Side-chain swaps in an antibody Fv modelled against GH24670

The target was GH24670 from Drosophilinae, possibly a single domain of it, with the sequence: MSRYAYSDLILEAFIEFQRSMTMDEIVEYVAEMSDSSACEVRLQVDNTLTAAWLHGFVERDNDLYSLAQKVKRLPSDSNLAYR

The starting Fv, numbered sequentially along each chain, was: VH: EVQLVESGGGLIQPGGSLRLSCAASGLTKKFFAMSWVRQAPGKGLEWVSVIPPFDNTSYADSVKGRFTISRDNSKNTLYLQMNSLRAEDTAVYYCARNRRDDVSWGQGTLVTVSS VL: DIQMTQSPSSLSASVGDRVTITCQASQDIRSYLNWYQQKPGKAPKLLIYDADDLQTGVPSRFSGSGSGTDFTFTISSLQPEDIATYYCQQQYNPPWTFGQGTRLEIK

A model of the two together, with the target as the first chain:
């Protein structure tokens, strides 16, 4: 399993929700869109969001996540050297 | 191409109820945000309500407790249940499909609330 | 609630003129600001999203700028088909409020 799995689906969630989201909301979106359970995807979603937050792609306020201004994609294995 | 068609508008007396529908076609995503926006005759646009993916809904203060947004994803149809209608609810009601990078609009349906 | 204030409420300009409309938010909305064009009897049309990103198919004479609380919409060279009312809208937090609109006419 990729270190930065689901980055495209997580970005899509931010685009479709158009507000800050909790980890649980993002996990549910990724699970539904990948035909998986929340349990199956949670670790990878958490890892990707944490990397995105540490590298400035997302903002975190308590349990709420939002895209940083003008972000067009999130970290993935294919763009690991991007940051 | 996303297409949105509203229906269910008409003339109703104050205190009455109407249910608006918005049939969506051309949607390519499994989950999506949709909203209702209204425009009183000769006036500006007013946001009414939004239903994001997974139904965590929001309402303008002017309609809270009277209007309910809902949808049937199997039919790609958005609804607005309007209860306890008042004269100030008279407007063209638009449905919209909302993305951060795109907003598609229907052509609107007129609701007239008068005695 | 976030209040959006547009200026001016109406304006009249000649074909070829540069037209500028401003929008001020009552609090920081970052860049979550849309601009719409609405012609009489029609639904609004999205022109610009994220303050300065031009929607696909929108002529390049339209542009937007700004962030935070102060935003500007510009038509670089006014065309006859640009007669419309223009609205800003914030999509930072619900309620996703609109400005009151700017009615643009040709002299």
């Amino acid at each position: 399993m990729s270190r930065y799995a689901y980055s495209d689906l997580i970005l899509e969630a931010f685009i479709e929700f158009q507000r800050s989201m909790t980890m649980d909301e993002i996990v549910e979106y990724v699970a539904e869109m990948s035909d998986s359970s929340a349990c199956e995807v949670r670790l990878q979603v958490d890892n990707t969001l944490t990397a995105a937050w540490l590298h400035g792609f997302v903002e975190r306020d308590n349990d709420l996540y939002s895209l940083a201004q003008k972000v067009k994609r999130l970290p993935s294995d294919s763009n690991l050297a991007y940051r | 191409e996303v297409q949105l068609v509203e229906s269910g508008g008409g003339l109703i007396q104050p205190g009455g109820s109407l249910r608006l529908s918005c049939a969506a076609s051309g949607l390519t995503k499994k989950f999506f945000a949709m909203s209702w926006v209204r425009q009183a005759p000769g006036k500006g646009l007013e946001w009414v309500s939004v239903i994001p993916p997974f139904d965590n809904t929001s309402y303008a203060d002017s309609v809270k407790g009277r209007f309910t947004i809902s949808r049937d994803n199997s039919k790609n149809t958005l609804y607005l249940q309007m209860n306890s209608l008042r004269a100030e609810d008279t407007a063209v009601y638009y449905c919209a499909r909302n993305r951060r990078d795109d907003v598609s609009w229907g052509q609107g349906t007129l609701v007239t609330v008068s005695s | 609630d976030i209040q959006m204030t547009q200026s001016p409420s109406s304006l009249s300009a000649s074909v070829g003129d540069r037209v500028t409309i401003t929008c001020q938010a009552s609090q920081d909305i970052r860049s979550y600001l849309n601009w719409y064009q609405q012609k009489p009897g029609k639904a609004p049309k999205l022109l610009i999203y994220d303050a300065d990103d031009l929607q696909t198919g929108v002529p390049s004479r339209f542009s937007g700028s700004g962030s935070g609380t102060d935003f500007t919409f510009t038509i670089s060279s006014l065309q006859p088909e640009d007669i419309a009312t223009y609205y800003c809208q914030q999509q930072y937090n619900p309620p996703w409020t609109f400005g009151q609109g700017t009615r643009l006419e040709i002299k």

Every structure and binding outcome described here was computed, and none was measured.

The first trial, heavy R100M in CDR-H3, gave a better predicted binder. The starting design had no reliable placement on the target, whereas the variant docked with heavy M100 against target I15 and L67 and a hydrogen bond joining its backbone to that of I15. A long, flexible side chain suits such aliphatic neighbours, although without an earlier pose the cause of the gain was uncertain. This variant became the template, the best design so far and the basis for further swaps.

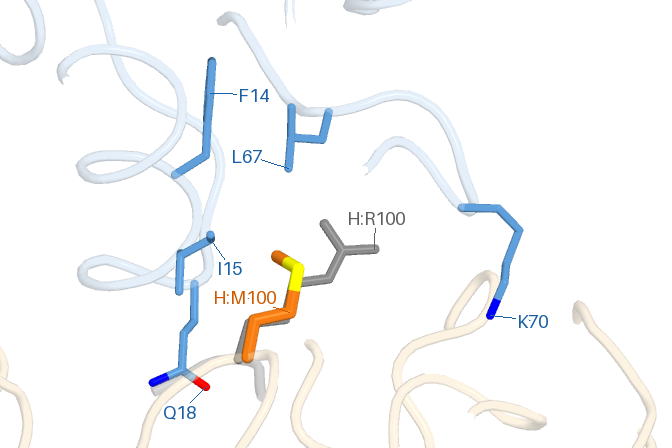
Heavy R100M near target I15 and L67, with the old side chain in gray, the new one in orange and target residues in blue. Dashes in these pictures mark polar contacts in a single prediction; only those that persist from model to model count as bonds in the text.

In the second trial, the adjacent swap heavy D101G scored below the template. The aspartate had only grazed target I15, yet with glycine the complex could not be modelled with confidence. So faint a contact hardly explained the result; glycine may instead have made CDR-H3 too flexible.

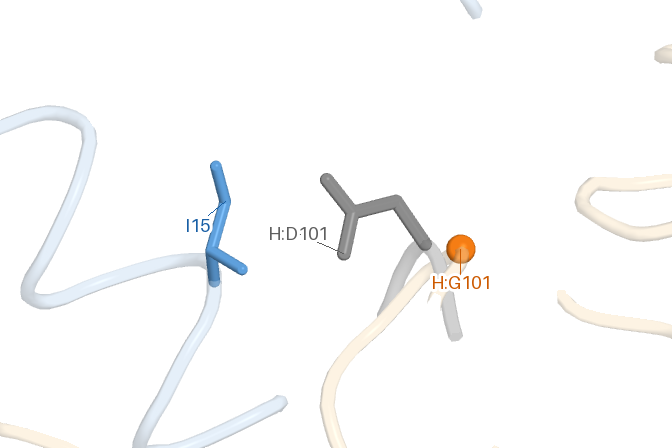
Heavy D101G overlaid on the earlier pose, beside target I15.

The third trial, light W96L in CDR-L3, was strongly disfavored by the calculation. The tryptophan had rested against target Q18, and the leucine variant had no dependable pose. An indole offers a broad, flat face to a glutamine side chain, which the smaller, branched leucine probably could not reproduce.

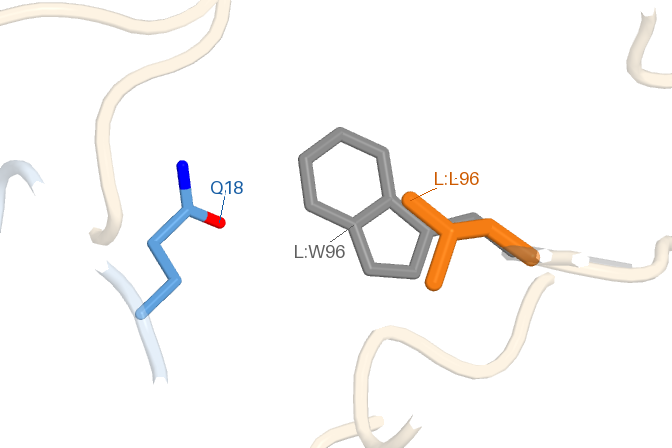
Light W96L overlaid on the earlier pose, beside target Q18.

The fourth trial combined heavy F31Y, heavy R99D and light D52P, and predicted affinity was far lower. In the template, heavy F31 lay against target Y29, E32 and M33, heavy R99 touched target I15 and formed a salt bridge with E16, and light D52 paired with target K70. The variant could not be placed reliably. An added hydroxyl, an acid facing another acid, and a proline replacing a charged partner were all plausible liabilities, but their effects could not be separated.

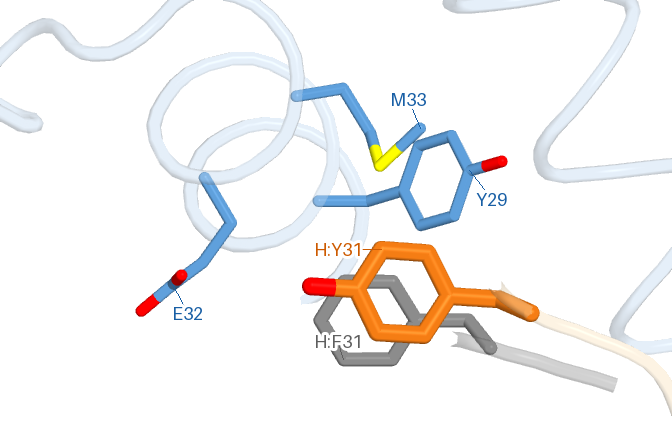
Heavy F31Y overlaid on the earlier pose, with target Y29, E32 and M33.

Light D52Q, made alone in the fifth trial, came out behind in the prediction. The aspartate in CDR-L2 had formed a salt bridge with target K70, and its replacement left the docking uncertain. Glutamine is polar but neutral, which suggested that the negative charge mattered here.

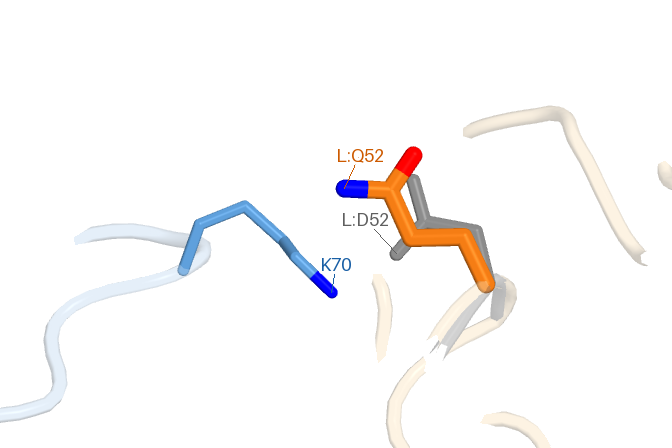
Light D52Q superimposed on the earlier pose, next to target K70.

The sixth trial, heavy R99H, produced a poorer predicted binder. Arginine had both packed against target I15 and paired with target E16, while histidine yielded no convincing complex. Being shorter and mostly uncharged at neutral pH, histidine was probably unable to fill both roles.

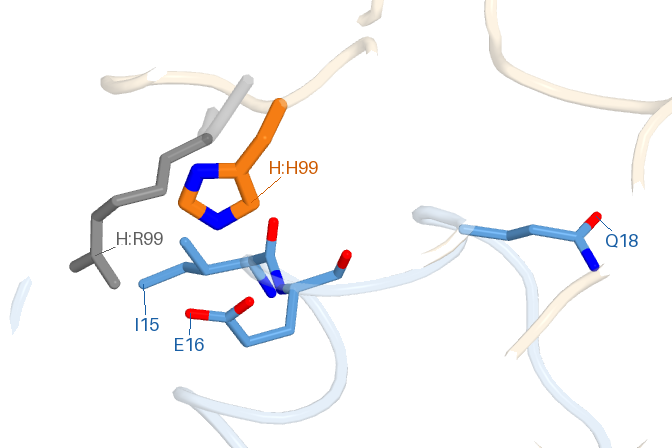
Heavy R99H with target I15, E16 and Q18.

With heavy R97T, the seventh trial scored far below the template. Heavy R97 had supplied another salt bridge from CDR-H3 to target E16, and no trustworthy pose remained without it. Threonine has neither the reach nor the charge of arginine, and heavy R99 apparently could not compensate.

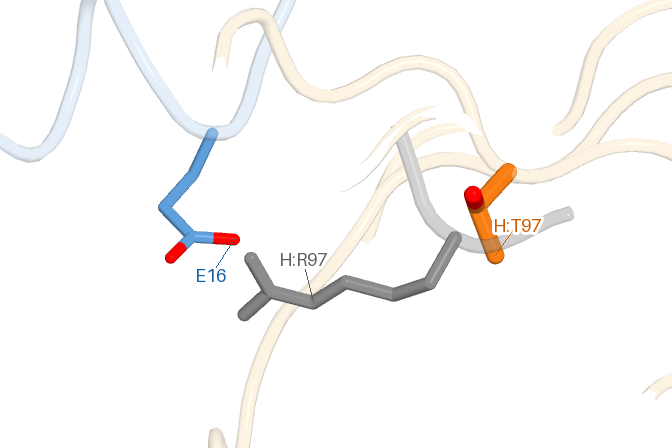
Heavy R97T with target E16.

In the eighth trial, light D53V lowered the predicted affinity. The aspartate had formed salt bridges with target K70 and K72, whereas the valine variant found no well-defined position. A hydrophobic side chain offers nothing to the charged ends of these loop lysines, which likely accounted for the decline.

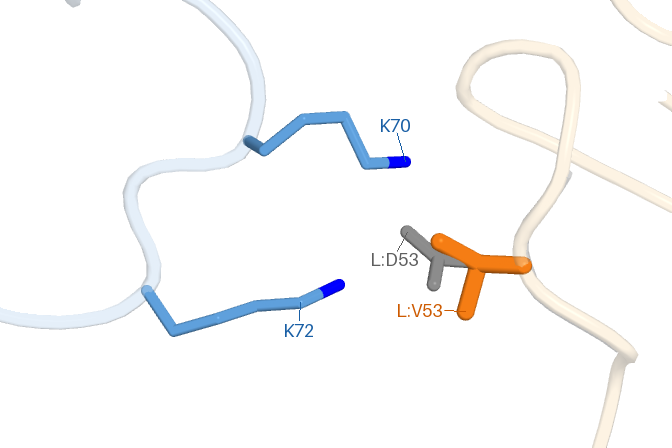
Light D53V superimposed on the earlier pose, with target K70 and K72.

The ninth trial, heavy P52Y in CDR-H2, came out far ahead in the prediction. Proline had made no persistent contact with the target, but tyrosine lay along target F17, Q18 and R19, where a helix gives way to a loop. The large ring presumably covered surface that had gone unused, and its polar tip was compatible with the glutamine and arginine there. The swap was carried into the template.

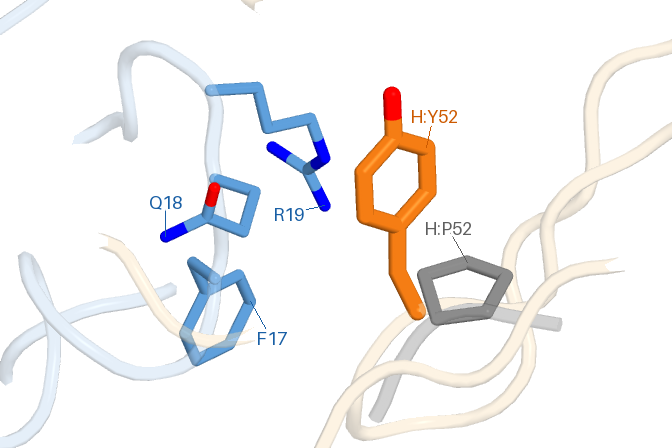
Heavy P52Y with target F17, Q18 and R19.

Light D53G, in the tenth trial, was disfavored relative to the new template. Glycine made no lasting target contact, so the salt bridges to target K70 and K72 disappeared, and light D50 also ceased to pack against K70. Since valine and glycine had both fallen short, the missing carboxylate was the simplest shared explanation.

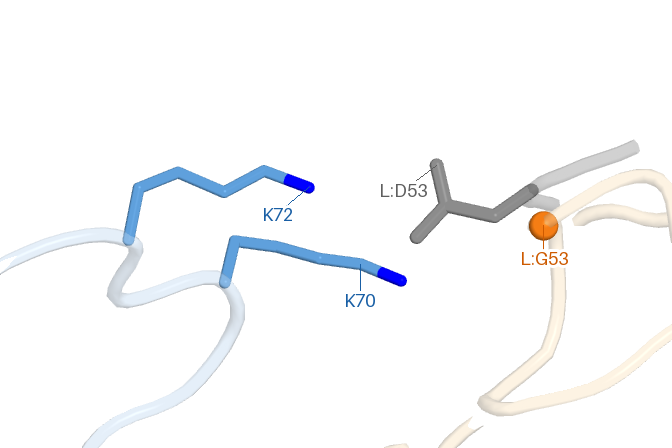
Light D53G with target K70 and K72.

The eleventh trial introduced heavy A33Y in CDR-H1 and gave a much poorer predicted binder. Alanine had only brushed target E16 and Q18, and the tyrosine variant could not be docked with confidence. Light contact need not mean spare room, and the ring was probably too large for this position.

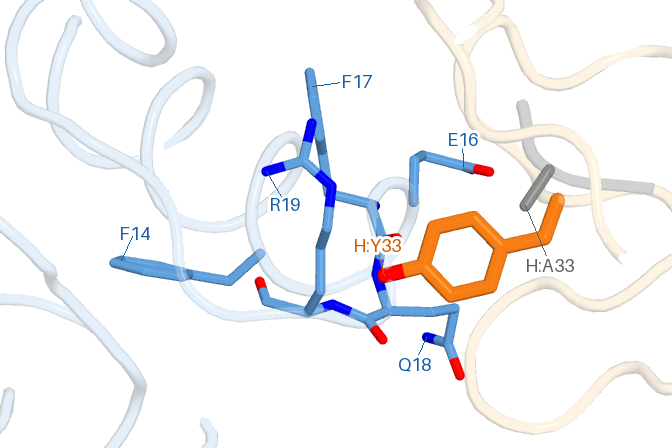
Heavy A33Y overlaid on the earlier pose, among target F14, E16, F17, Q18 and R19.

In the twelfth trial, heavy N56D scored above the template. A hydrogen bond from asparagine to target R19 became a salt bridge, and new packing appeared between heavy F54 and target E25 and between heavy N98 and target Q18. Aspartate has nearly the shape of asparagine, so the gain plausibly came from adding a complementary charge to an existing contact. This design became the template.

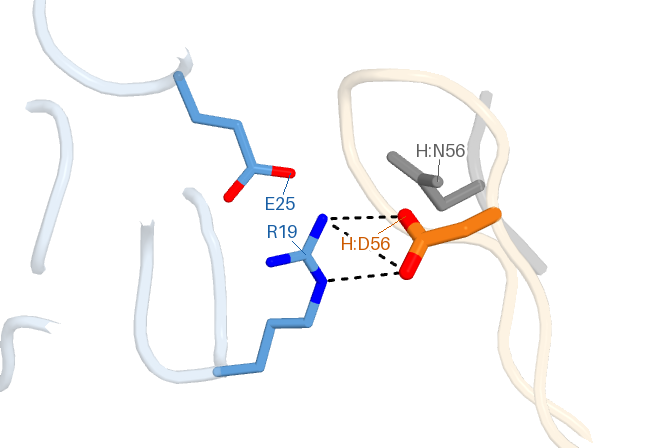
Heavy N56D with target R19 and E25.

The thirteenth trial, heavy Y52F, had lower predicted affinity. Phenylalanine lay against target Q18 and R19 just as tyrosine had, but contacts shifted elsewhere. Heavy K29 exchanged packing on target E12 for a salt bridge with E16, and heavy K30 and F31 gained packing on target E32 and F17, respectively. Meanwhile heavy F54 lost target Y29, and heavy N98 lost target Q18. The hydroxyl may have influenced how the loops were seated, although no contact of its own explained the preference.

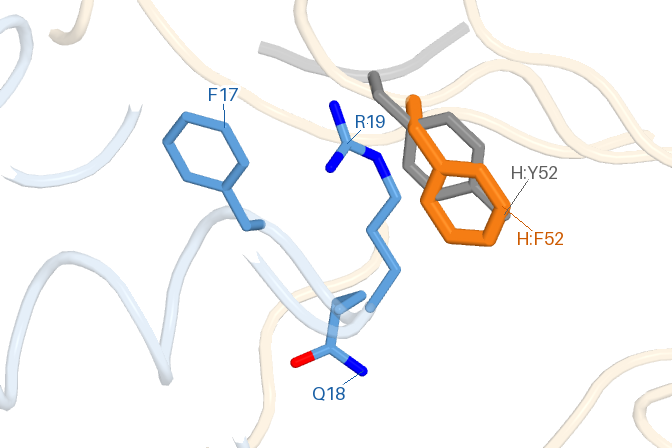
Heavy Y52F with target F17, Q18 and R19.

Heavy R99Y, the fourteenth trial, fell far behind in the prediction. Arginine had lain against target I15 and E16 while forming its salt bridge with the latter, and tyrosine left no credible pose. Together with the histidine result, this suggested that a ring could not substitute for a flexible chain ending in a positive charge.

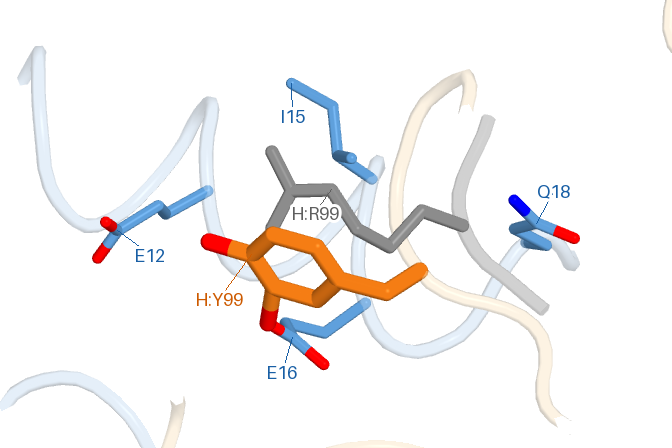
Heavy R99Y with target E12, I15, E16 and Q18.

The fifteenth trial, the reversion heavy M100R, scored about level with the template. Arginine kept the backbone hydrogen bond to target I15 and the packing against I15 and L67, although light D50 lost its packing on target K70. The aliphatic stem of arginine could evidently do much the same work as methionine. The advantage seen in the first trial thus depended on context, perhaps fading once the CDR-H2 swaps helped to hold the pose. Methionine was retained.

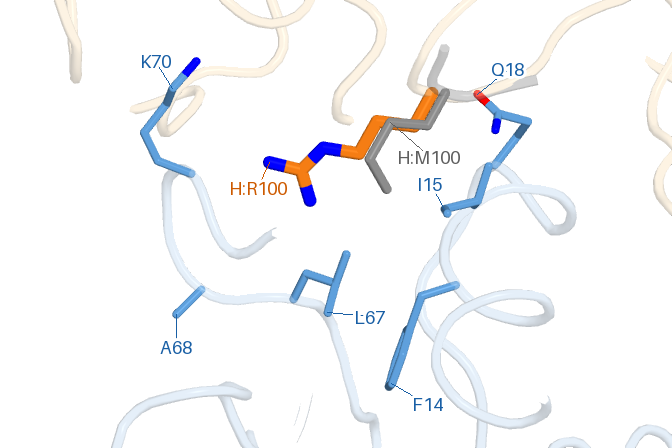
Heavy M100R with target I15, L67 and K70.

In the sixteenth trial, heavy A33S was heavily disfavored by the calculation. Alanine had packed against target Q18 in this template, whereas serine formed hydrogen bonds with target E16, including one to its backbone. Heavy K30 gained a salt bridge with target D35, and heavy Y52 and F54 gained packing on target F17 and E32, respectively. However, heavy K29 no longer packed against target E12 and E16, nor heavy F31 against target Y29. These exchanges did not readily explain so large a loss, though a hydroxyl in a tight space may have been costly to bury and may have displaced CDR-H1.

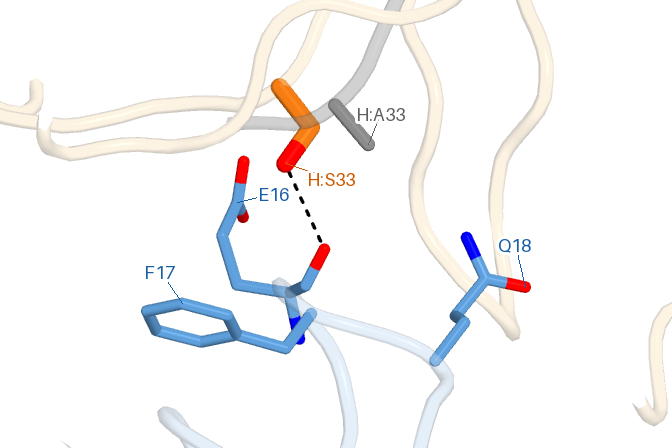
Heavy A33S with target E16, F17 and Q18.

The seventeenth trial made the swap heavy P53T, and predicted affinity dropped sharply. Proline had sat against target F17, and with threonine the binding mode was unresolved. The proline ring probably provided both a nonpolar surface for the phenylalanine and a restraint on the shape of CDR-H2.

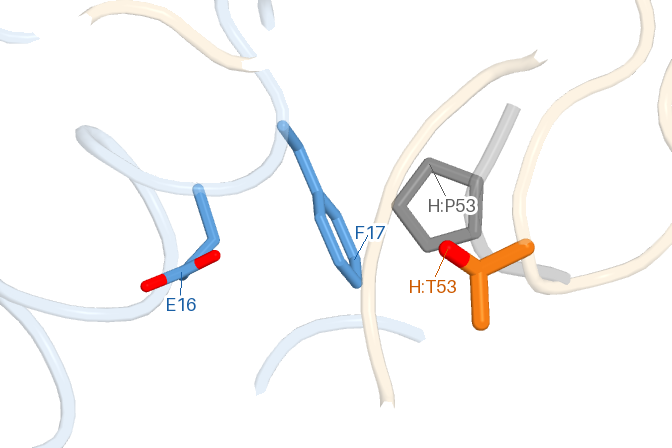
Heavy P53T with target E16 and F17.

The eighteenth trial combined heavy F32Y, light Y32R and light Q91L, and was favored by the calculation. Heavy position 32 only skimmed target E16 with either ring. Light Y32 had hydrogen-bonded to the backbone of target L67, whereas arginine merely brushed target Q18. Light Q91 had hydrogen-bonded to target Q18, whereas leucine made no consistent contact, and light D50 also lost its packing on target K70. The contacts therefore did not explain the improvement, and no single swap could be credited. All three were kept.

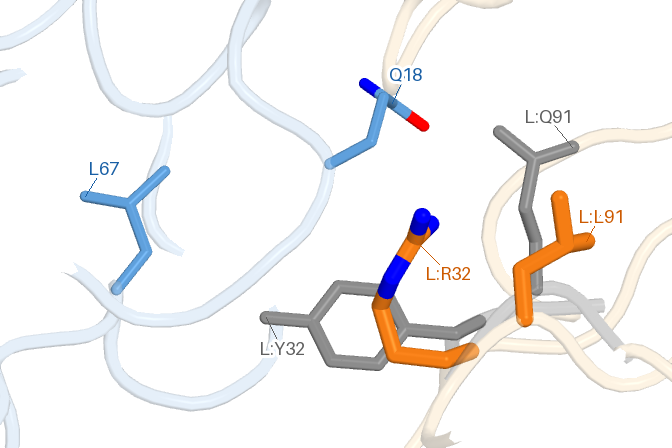
Light Y32R and light Q91L with target Q18 and L67.

That variant was the best overall and a far better predicted binder than the starting Fv, with a confidently modelled interface. It carried heavy F32Y, P52Y, N56D and R100M together with light Y32R and Q91L, and its sequence was: VH: EVQLVESGGGLIQPGGSLRLSCAASGLTKKFYAMSWVRQAPGKGLEWVSVIYPFDDTSYADSVKGRFTISRDNSKNTLYLQMNSLRAEDTAVYYCARNRMDDVSWGQGTLVTVSS VL: DIQMTQSPSSLSASVGDRVTITCQASQDIRSRLNWYQQKPGKAPKLLIYDADDLQTGVPSRFSGSGSGTDFTFTISSLQPEDIATYYCQQLYNPPWTFGQGTRLEIK

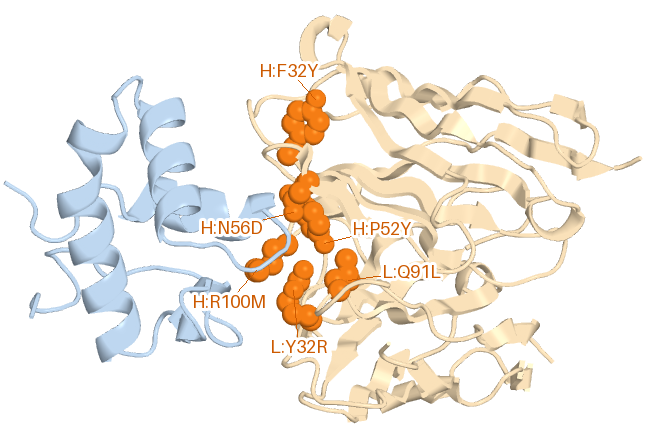
The whole final complex, with the target in pale blue, the binder in pale orange and side chains that differ from the start as orange spheres.

Taken together, the predictions favored a binder that matched the target's charges patch by patch. Target E16 called for long, positive side chains, supplied by heavy R97 and R99. Target K70 and K72 called for acids, supplied by light D52 and D53 alongside light D50, and target R19 was better served by aspartate than by asparagine at heavy 56. In the final model, heavy K29, heavy K30 and light R30 also paired with target E12, E32 and E59, respectively, although these positions were never varied.

Around target F17, Q18 and R19, the calculation favored close packing by rings, with tyrosine at heavy 52, proline at heavy 53 and tryptophan at light 96, and a small alanine at heavy 33. Heavy F31 and F54 covered the helix bearing target Y29, though neither was tested alone. At heavy 100, the favored arrangement was a backbone hydrogen bond to target I15 and a long side chain across I15 and L67, which methionine and arginine provided about equally well in the later template. The changes to avoid, according to the predictions, were removing the charges facing target E16, K70 and K72, enlarging heavy A33 even to serine, replacing the rings of heavy P53 or light W96, taking the hydroxyl from heavy Y52, and placing glycine at heavy 101.